The surface our binder covers is mostly helical, with a hydrophobic patch of leucines, methionine and phenylalanine next to a long helix that mixes greasy and polar side chains. It belongs to a Peptostreptococcus cAMP-binding domain, of the kind found in CRP and in the regulatory subunits of cAMP-dependent protein kinases.

Here is the target: MDFEFLTKIKAFRGIDADDLEKLFDWLGYEIRRYSKGDIILMAGDKVSSMGIVLTGSVNIESNDVWGNKSIFDNVASGQAFAEVYACADDEELMVDVVANESCEIVFLKMSRLFDSEKYTAHYQDKLALNLLKIMSLKNLNLSRKIYHVSSKSIRGRIVSYLSYLSRKLEGKIIEIPYNRQQLSDYLCVDRSALSNELSKMQKEGLIKYNKNKFEIISKYDFEI

And here is the starting design, a 90-residue helical minibinder: MDRDELIKETLRALAAVHIKASQIPPERYSNIRESDKREFIRKNETLLELVTPLPGADYAEAVRLLERALATARGAYRVAERMLEQAERG

Co-folded model of the target and the binder:
Amino acid sequence: MDFEFLTKIKAFRGIDADDLEKLFDWLGYEIRRYSKGDIILMAGDKVSSMGIVLTGSVNIESNDVWGNKSIFDNVASGQAFAEVYACADDEELMVDVVANESCEIVFLKMSRLFDSEKYTAHYQDKLALNLLKIMSLKNLNLSRKIYHVSSKSIRGRIVSYLSYLSRKLEGKIIEIPYNRQQLSDYLCVDRSALSNELSKMQKEGLIKYNKNKFEIISKYDFEI
Amino acid sequence: MDRDELIKETLRALAAVHIKASQIPPERYSNIRESDKREFIRKNETLLELVTPLPGADYAEAVRLLERALATARGAYRVAERMLEQAERG
């Protein structure tokens, strides 16, 4: 296994390749190969391993009771998945992990990190710290999502989101990291309702937009 | 509490908070109950208490992230109230 490649993963920041090999031996790991469409992890599964994509990619997916599929994320080579569930005690997955293409996955067992009474090596401490920072950031991002969907109106959610981003930008053009479907999912609104409201706001002279680029025209509706 | 135990307890608490909060269905985000908001705030306060005693610059980053998460969670209700007031005034 190429431990030099693995040193670039966020969870292993500050751990060199020699120490990473010792960490993997201490935790235990398994490598598996999958074909496009294979279900790697299923909703309802309890996991104690984090997954690392060595080659290929996987999708994080869910299905509603009507069989409608939503793809929430694509996890590419050099990225990890299921780390939150691997750190949790006795929590069931709410999503499926599905091979997007032919892929090779490392499953790193996490139970020993929690079962050990004391960390005796630097790389054990460093992994725990890296996970703490990763999860703290995930918690912040979730808090921000809740912040933006607190408004009961579609317009209020759009205003909240664009106002937040505009405070972080020096320019007038806000480029969001979402297509229209992703934005509707993020703001928890129907896609057609979102598109209708954006059109109304543009017609009213509050914003201009093209694809994922937005410009706030009227400050009165974007003051908090 | 021993340093290593505090780290492990914090990791498990963070994971549990994230999983619990991510189980809120998207159609319910606009109507998050006041009790659910207060519980989320309490859990973030507990997380901040767990990580604050951990020394070093690396743990200071985690404290900073959790402080921001707490401040954001506390602000969500007030933003919704202000937008409703602005809409009512026209």
């Amino acid at each position: 296994m190429d431990f030099e490649f693995l040193t670039k993963i966020k969870a292993f920041r500050g751990i060199d390749a020699d120490d990473l090999e010792k960490l993997f031996d201490w935790l235990g790991y398994e490598i598996r190969r999958y074909s496009k469409g294979d279900i790697i992890l299923m909703a309802g599964d309890k996991v104690s391993s984090m997954g690392i994509v060595l080659t290929g990619s996987v999708n994080i997916e869910s299905n509603d009771v009507w069989g409608n599929k939503s793809i929430f994320d694509n996890v590419a080579s050099g990225q990890a998945f299921a780390e939150v569930y691997a750190c949790a005690d006795d929590e069931e997955l709410m999503v499926d992990v599905v091979a997007n293409e032919s892929c090779e996955i490392v499953f790193l067992k996490m139970s020993r990190l929690f079962d050990s009474e004391k960390y005796t090596a630097h790389y054990q401490d460093k992994l725990a710290l890296n996970l703490l920072k990763i999860m703290s950031l995930k918690n912040l991002n979730l808090s921000r999502k809740i912040y933006h969907v607190s408004s009961k109106s579609i317009r209020g959610r759009i205003v909240s989101y664009l106002s937040y981003l505009s405070r972080k930008l020096e320019g007038k053009i806000i480029e969001i990291p979402y297509n229209r479907q992703q934005l509707s999912d993020y703001l928890c609104v129907d896609r057609s309702a979102l598109s209708n409201e954006l059109s109304k706001m543009q017609k009213e002279g509050l914003i201009k937009y093209n694809k994922n680029k937005f410009e706030i025209i009227s400050k009165y509706d974007f003051e908090i | 509490m021993d340093r290593d135990e505090l780290i492990k307890e914090t990791l498990r608490a963070l994971a549990a908070v994230h999983i619990k909060a991510s189980q809120i269905p998207p159609e319910r985000y606009s109507n998050i109950r006041e009790s659910d908001k207060r519980e989320f705030i309490r859990k973030n306060e507990t997380l901040l208490e767990l990580v604050t005693p951990l020394p070093g610059a690396d743990y200071a980053e985690a404290v900073r992230l959790l402080e921001r998460a707490l401040a954001t969670a506390r602000g969500a209700y007030r933003v919704a109230e202000r937008m409703l007031e602005q809409a009512e005034r026209g």

All structures and binding effects here are model predictions, and experiments might show something different. Every mutation is in the binder, and each variant is built on, and compared with, the best design so far, which we call the working design.

## Variant 1: V51M/A80Q

The predicted binding verdict on V51M/A80Q is about steady. In the binder's third helix, methionine trades valine's faint contact with target L132 for an equally faint one with S136. In the fourth, glutamine reaches far enough to rest against target S150, which alanine only grazes. These contacts seem peripheral, and we keep the starting design.

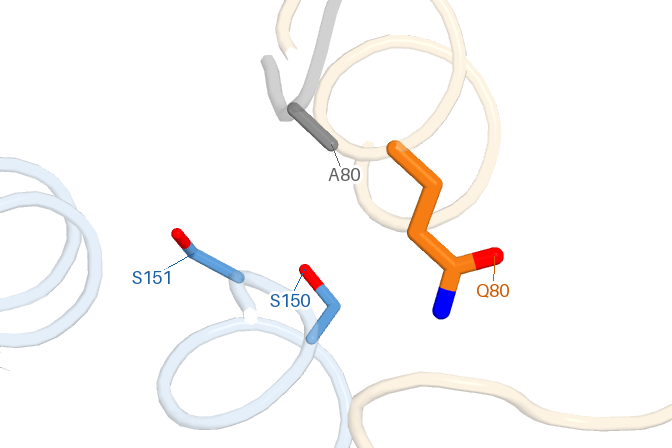
A80Q beside target S150 and S151, with the old side chain gray, the new one orange and target residues blue. In every panel, a dashed line is a polar contact in that particular model; some don't hold up in repeat predictions, and the text doesn't count them.

## Variant 2: L11W/Y29F

Predicted binding after L11W/Y29F is weaker. L11, in the first helix, sits among target F114, A128, L131 and L132, and the bulkier tryptophan loses A128. In the second helix, removing the hydroxyl of Y29 preserves contact with target V149 but not K145 or C188. Either change could be responsible, and neither is kept.

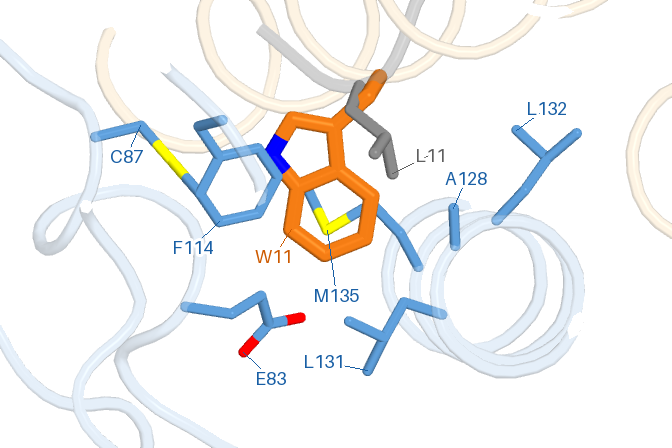
L11W among target F114, A128, L131 and L132.

## Variant 3: S30K/R33L

All told, the S30K/R33L variant is predicted to bind far more strongly. Serine 30, in the second helix, only brushes the target. Lysine lays its long side chain against target C188, and its backbone hydrogen-bonds to R157, so charge pairing is not the evident explanation. Loop position 33 has no stable contact before or after. The new contacts suggest K30 helps, but we cannot separate the pair. This becomes the working design.

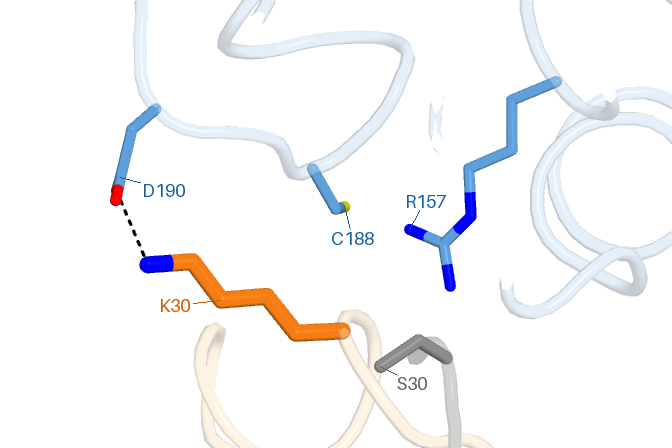
S30K near target R157, C188 and D190, with the old binder laid onto the new pose.

## Variant 4: R3Q/L65T

For R3Q/L65T, the predicted binding outlook is strongly negative. Neutral glutamine gives up the salt bridge from binder R3 to target D125. In the fourth helix, the smaller, more polar threonine keeps target S136 but exchanges L137 for L140. The lost charge pair and reduced hydrophobic bulk are both plausible costs, and we leave them behind.

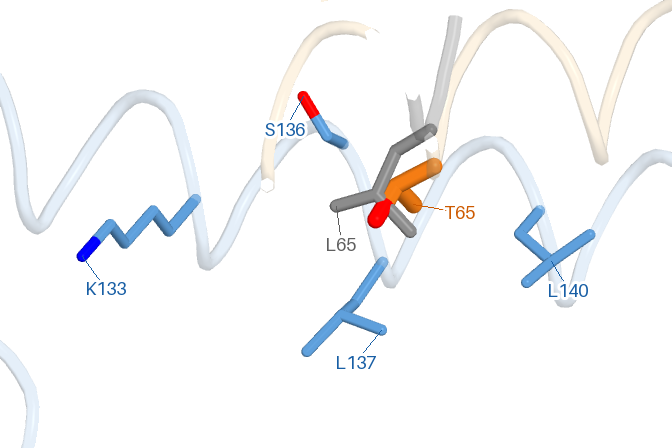
L65T beside target S136, L137 and L140.

## Variant 5: L11I/A73Y

Set against the working design, L11I/A73Y is predicted to underperform. Isoleucine keeps leucine's partners and adds target C87 and A128. Tyrosine, in the fourth helix, replaces a backbone hydrogen bond to target S143 with side-chain contacts on S143 and I146 and a hydrogen bond to N139. Meanwhile, binder F40 loses target L142 and S143, so local gains may come at a neighbor's expense. We keep neither mutation.

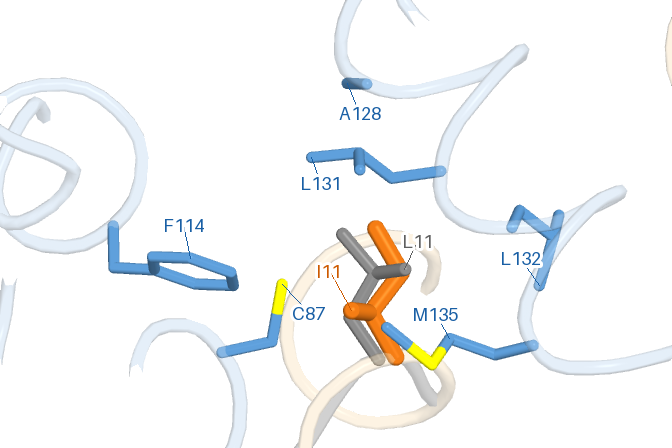
L11I among target C87, F114, A128, L131 and L132.

## Variant 6: D4S/A15V

With D4S/A15V, the verdict is that predicted binding worsens. Both sit in the first helix. Serine removes a negative charge near target D125, but also the hydrogen bond to the backbone of Y119. Valine adds target M135 to alanine's partners V84, C87 and A88, while binder L11 loses L132. Perhaps the branched side chain disturbs a close fit, or the hydrogen bond is missed. The working design stays.

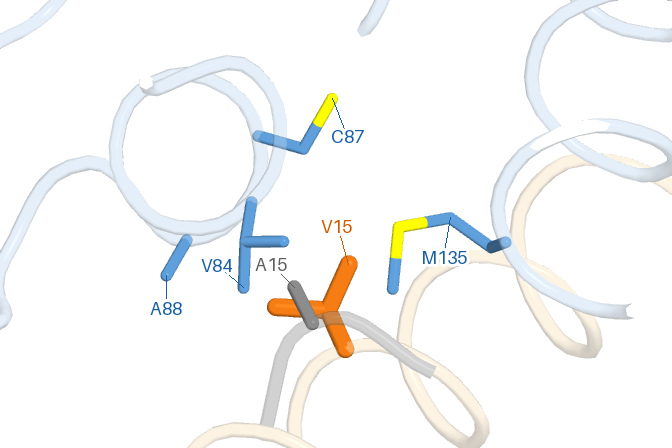
A15V facing target V84, C87, A88 and M135.

## Variant 7: K8M/L11F

Binding after K8M/L11F is expected to be far weaker. Binder K8 normally lies against target F114 and hydrogen-bonds to the backbone of S116, a bond methionine's side chain cannot donate. Phenylalanine puts a rigid ring into the L11 site. No reliable bound arrangement emerges, so we have no new contacts to interpret, and we drop both.

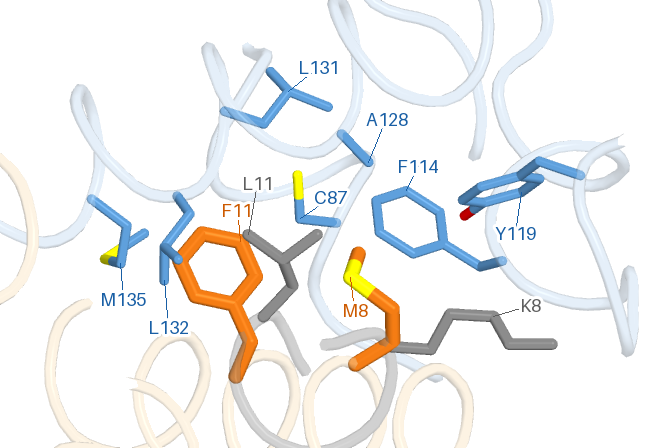
L11F and K8M near target F114, Y119, L131 and L132.

## Variant 8: L14Y/Y29D

Overall, L14Y/Y29D is modelled as binding much more weakly. Tyrosine 14, in the first helix, retains target M135, S136 and N139, adds L132 and hydrogen-bonds to S136. But aspartate 29 loses the tyrosine's contact with target C188, and neighboring K30 lets go of C188 and R157. Loosening the second helix may outweigh the new hydrogen bond. Neither mutation goes forward.

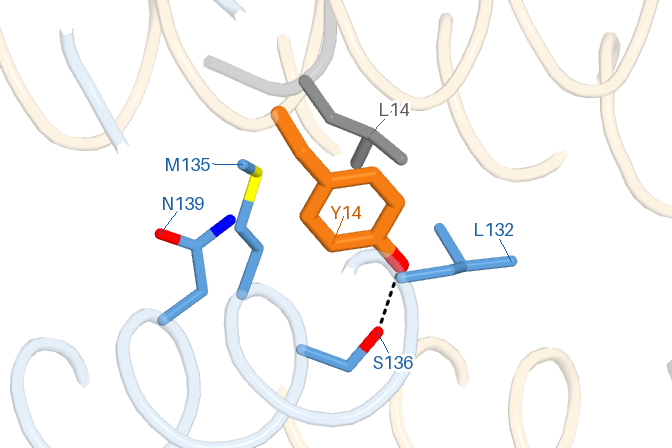
L14Y beside target L132, M135, S136 and N139.

## Variant 9: K30S/K37Q

The computed outlook for K30S/K37Q is sharply negative. Returning to serine removes the contacts with target R157 and C188. In the third helix, glutamine 37 skims target I146, much as lysine does, but no longer S150. Binder D58 gains salt bridges to target K126 and K133, apparently without compensating. Since L33 is still present, this supports a role for K30, although K37Q clouds the comparison. We keep both lysines.

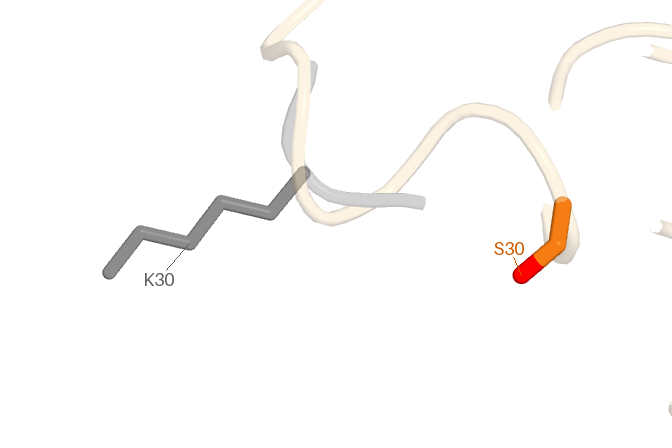
K30S, with the old binder laid onto the new pose and no target residue close enough to draw.

## Variant 10: K8H/R12H

In predicted binding, K8H/R12H roughly matches the working design. Histidine 8 swaps the hydrogen bond to target S116 for bonds to Y119 and the backbones of L113 and F114. A helical turn away, histidine 12 keeps arginine's bond to the backbone of target C87 but loses that to A88. Both still touch F114, which suggests that other hydrogen-bonding side chains can serve here. The working design is unchanged.

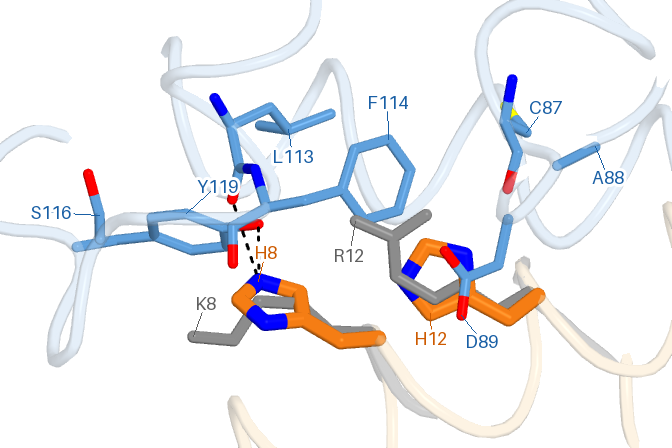
K8H and R12H around target C87, L113, F114, S116 and Y119.

## Variant 11: D4F/L14W

The verdict on D4F/L14W is much worse predicted binding. Phenylalanine cannot make aspartate's hydrogen bond to target Y119, and tryptophan needs considerably more room than leucine beside M135, S136 and N139. The complex can no longer be modelled with confidence, so these explanations remain guesses. We discard the pair.

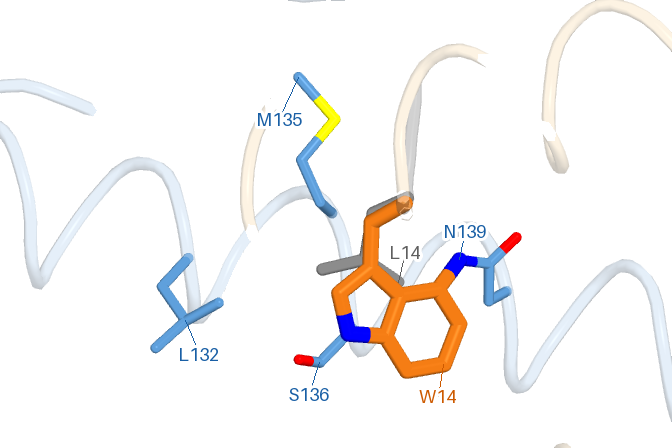
L14W near target L132, M135, S136 and N139.

## Variant 12: L11I/Q23Y

After L11I/Q23Y, computed binding is far weaker. Isoleucine again adds target C87 and A128. Late in the first helix, tyrosine keeps glutamine's contact with target M94, adds V95, and touches and hydrogen-bonds to Y85. Elsewhere, binder I32 and A73 lose backbone hydrogen bonds to target K152 and S143. The richer local contacts do not explain so large a decline, and we retain L11 and Q23.

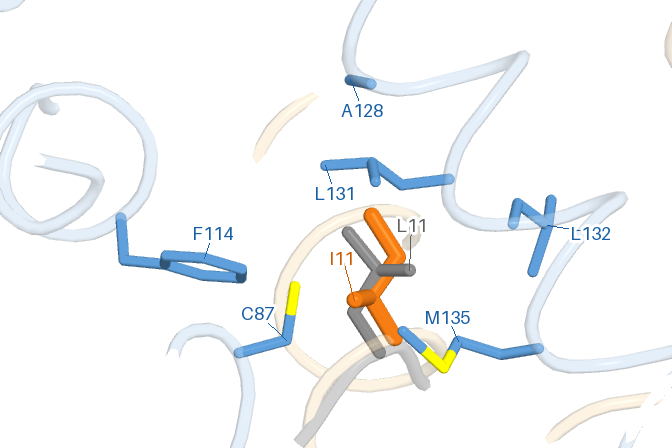
L11I surrounded by target C87, F114, A128, L131 and L132.

## Variant 13: K30F/L66N

Taken together, K30F/L66N is predicted to bind much more weakly. Phenylalanine lies along target V149 through K152, abandoning R157 and C188, and binder Y29 loses C188 too. In the fourth helix, asparagine replaces leucine's packing against target S136 and N139 with a hydrogen bond to S136. The second helix may be poorly seated, or a polar residue may be unwelcome at 66. Neither is kept.

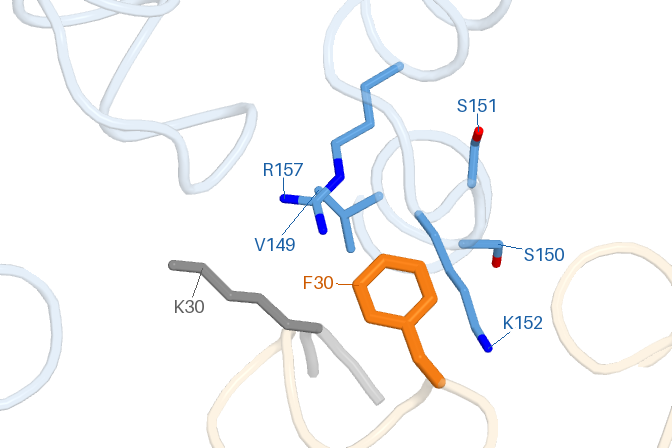
K30F near target V149 through K152 and R157, with the old binder laid onto the new pose.

## Variant 14: F40L/N44T

The binding outlook for F40L/N44T is, by prediction, very unfavorable. Both lie in the third helix. The F40 ring spans target L142, S143 and I146, whereas leucine reaches only S143. Threonine loses asparagine's hydrogen bond to target N139. Both replacements seem to lack the necessary reach, so we keep the originals.

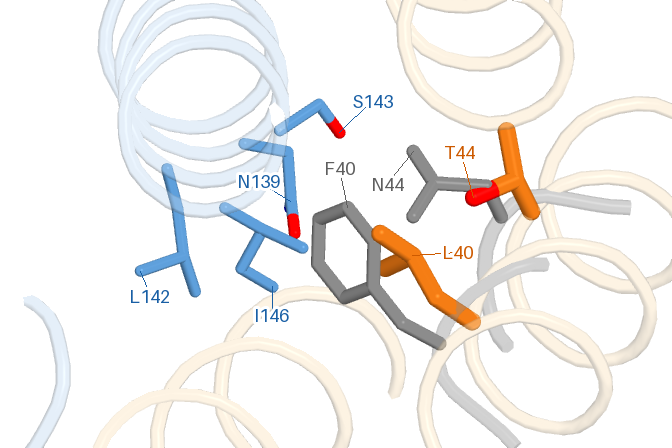
F40L and N44T facing target N139, L142, S143 and I146.

## Variant 15: L50A/L66I

Against the working design, L50A/L66I comes out ahead in predicted binding. Position 50, in the third helix, has no stable target contact either way, and isoleucine 66 gives up leucine's contacts with target S136 and N139. Yet the binder shifts its pose: I7 moves from target A128 to L129 and L132, and K8 gains a hydrogen bond to the backbone of F114. The benefit is probably indirect, perhaps through repacking of the binder's helices. We carry both mutations forward.

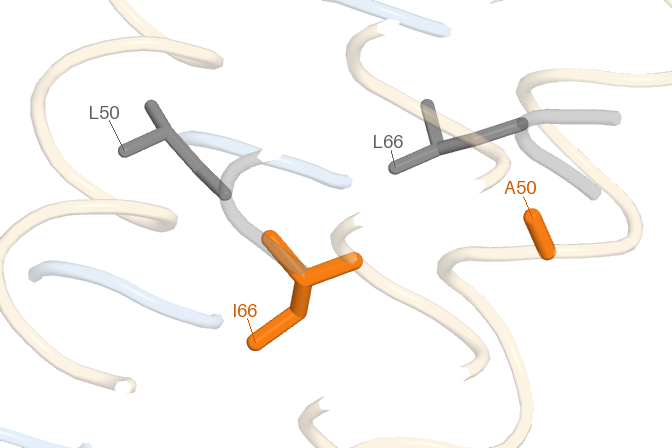
L66I and L50A, with the old binder laid onto the new pose and no target residue close enough to draw.

## Variant 16: K37I/L54I

With K37I/L54I, the predicted verdict is essentially no change. In the shifted pose, binder K37 lies against target I146, Y147 and S150 and hydrogen-bonds to S150. Isoleucine keeps I146 and Y147, suggesting that the hydrophobic part of lysine does much of the work. Farther along the third helix, position 54 touches target L129 with either side chain. The working design stands.

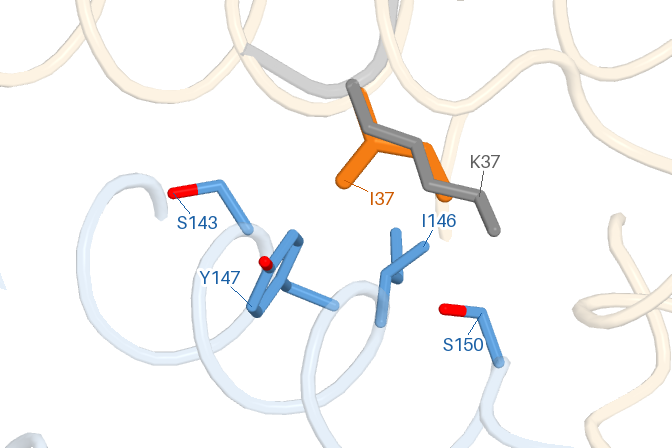
K37I beside target S143, I146, Y147 and S150.

## What the target wants

The best design overall is variant 15, which carries S30K/R33L/L50A/L66I and is predicted to bind far better than the start, with a confidently modelled interface.

Its sequence is: MDRDELIKETLRALAAVHIKASQIPPERYKNILESDKREFIRKNETLLEAVTPLPGADYAEAVRLIERALATARGAYRVAERMLEQAERG

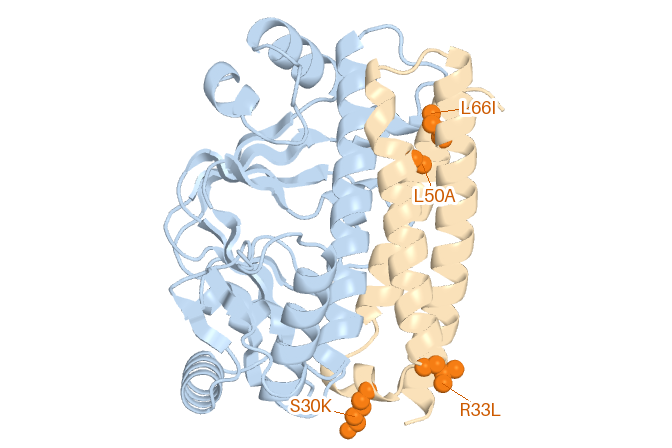
The final complex, with the target pale blue, the binder pale orange and side chains that differ from the start as orange spheres.

Because mutations came in pairs, our advice for single positions is inference. In the binder's first helix, the predictions favor aliphatic side chains at I7, L11 and L14 against the hydrophobic patch around target L132, and a small A15 against V84, C87 and A88. At the rim, they favor a positive R3 opposite target D125, D4 bonding to Y119, and hydrogen-bond donors at 8 and 12.

In the second helix, they favor tyrosine at 29 and lysine at 30, although K30's direct contacts do not persist in the final pose. The third helix now carries much of the interface, with aromatic F40 on target S143 and I146, N44 beside N139, acidic E45 paired with R144, and hydrophobic L48, V51 and L54 along the stretch from L129 to L137. Position 37 appears to accept lysine or isoleucine against target I146 and Y147.

The predictions argue against aromatic bulk at 11 and 14, isoleucine at 11, shortening 40 and 44, and polar replacements at 65 and 66. They also caution against judging a mutation by its added contacts, since the favored design includes changes that appear to act through how the whole binder sits.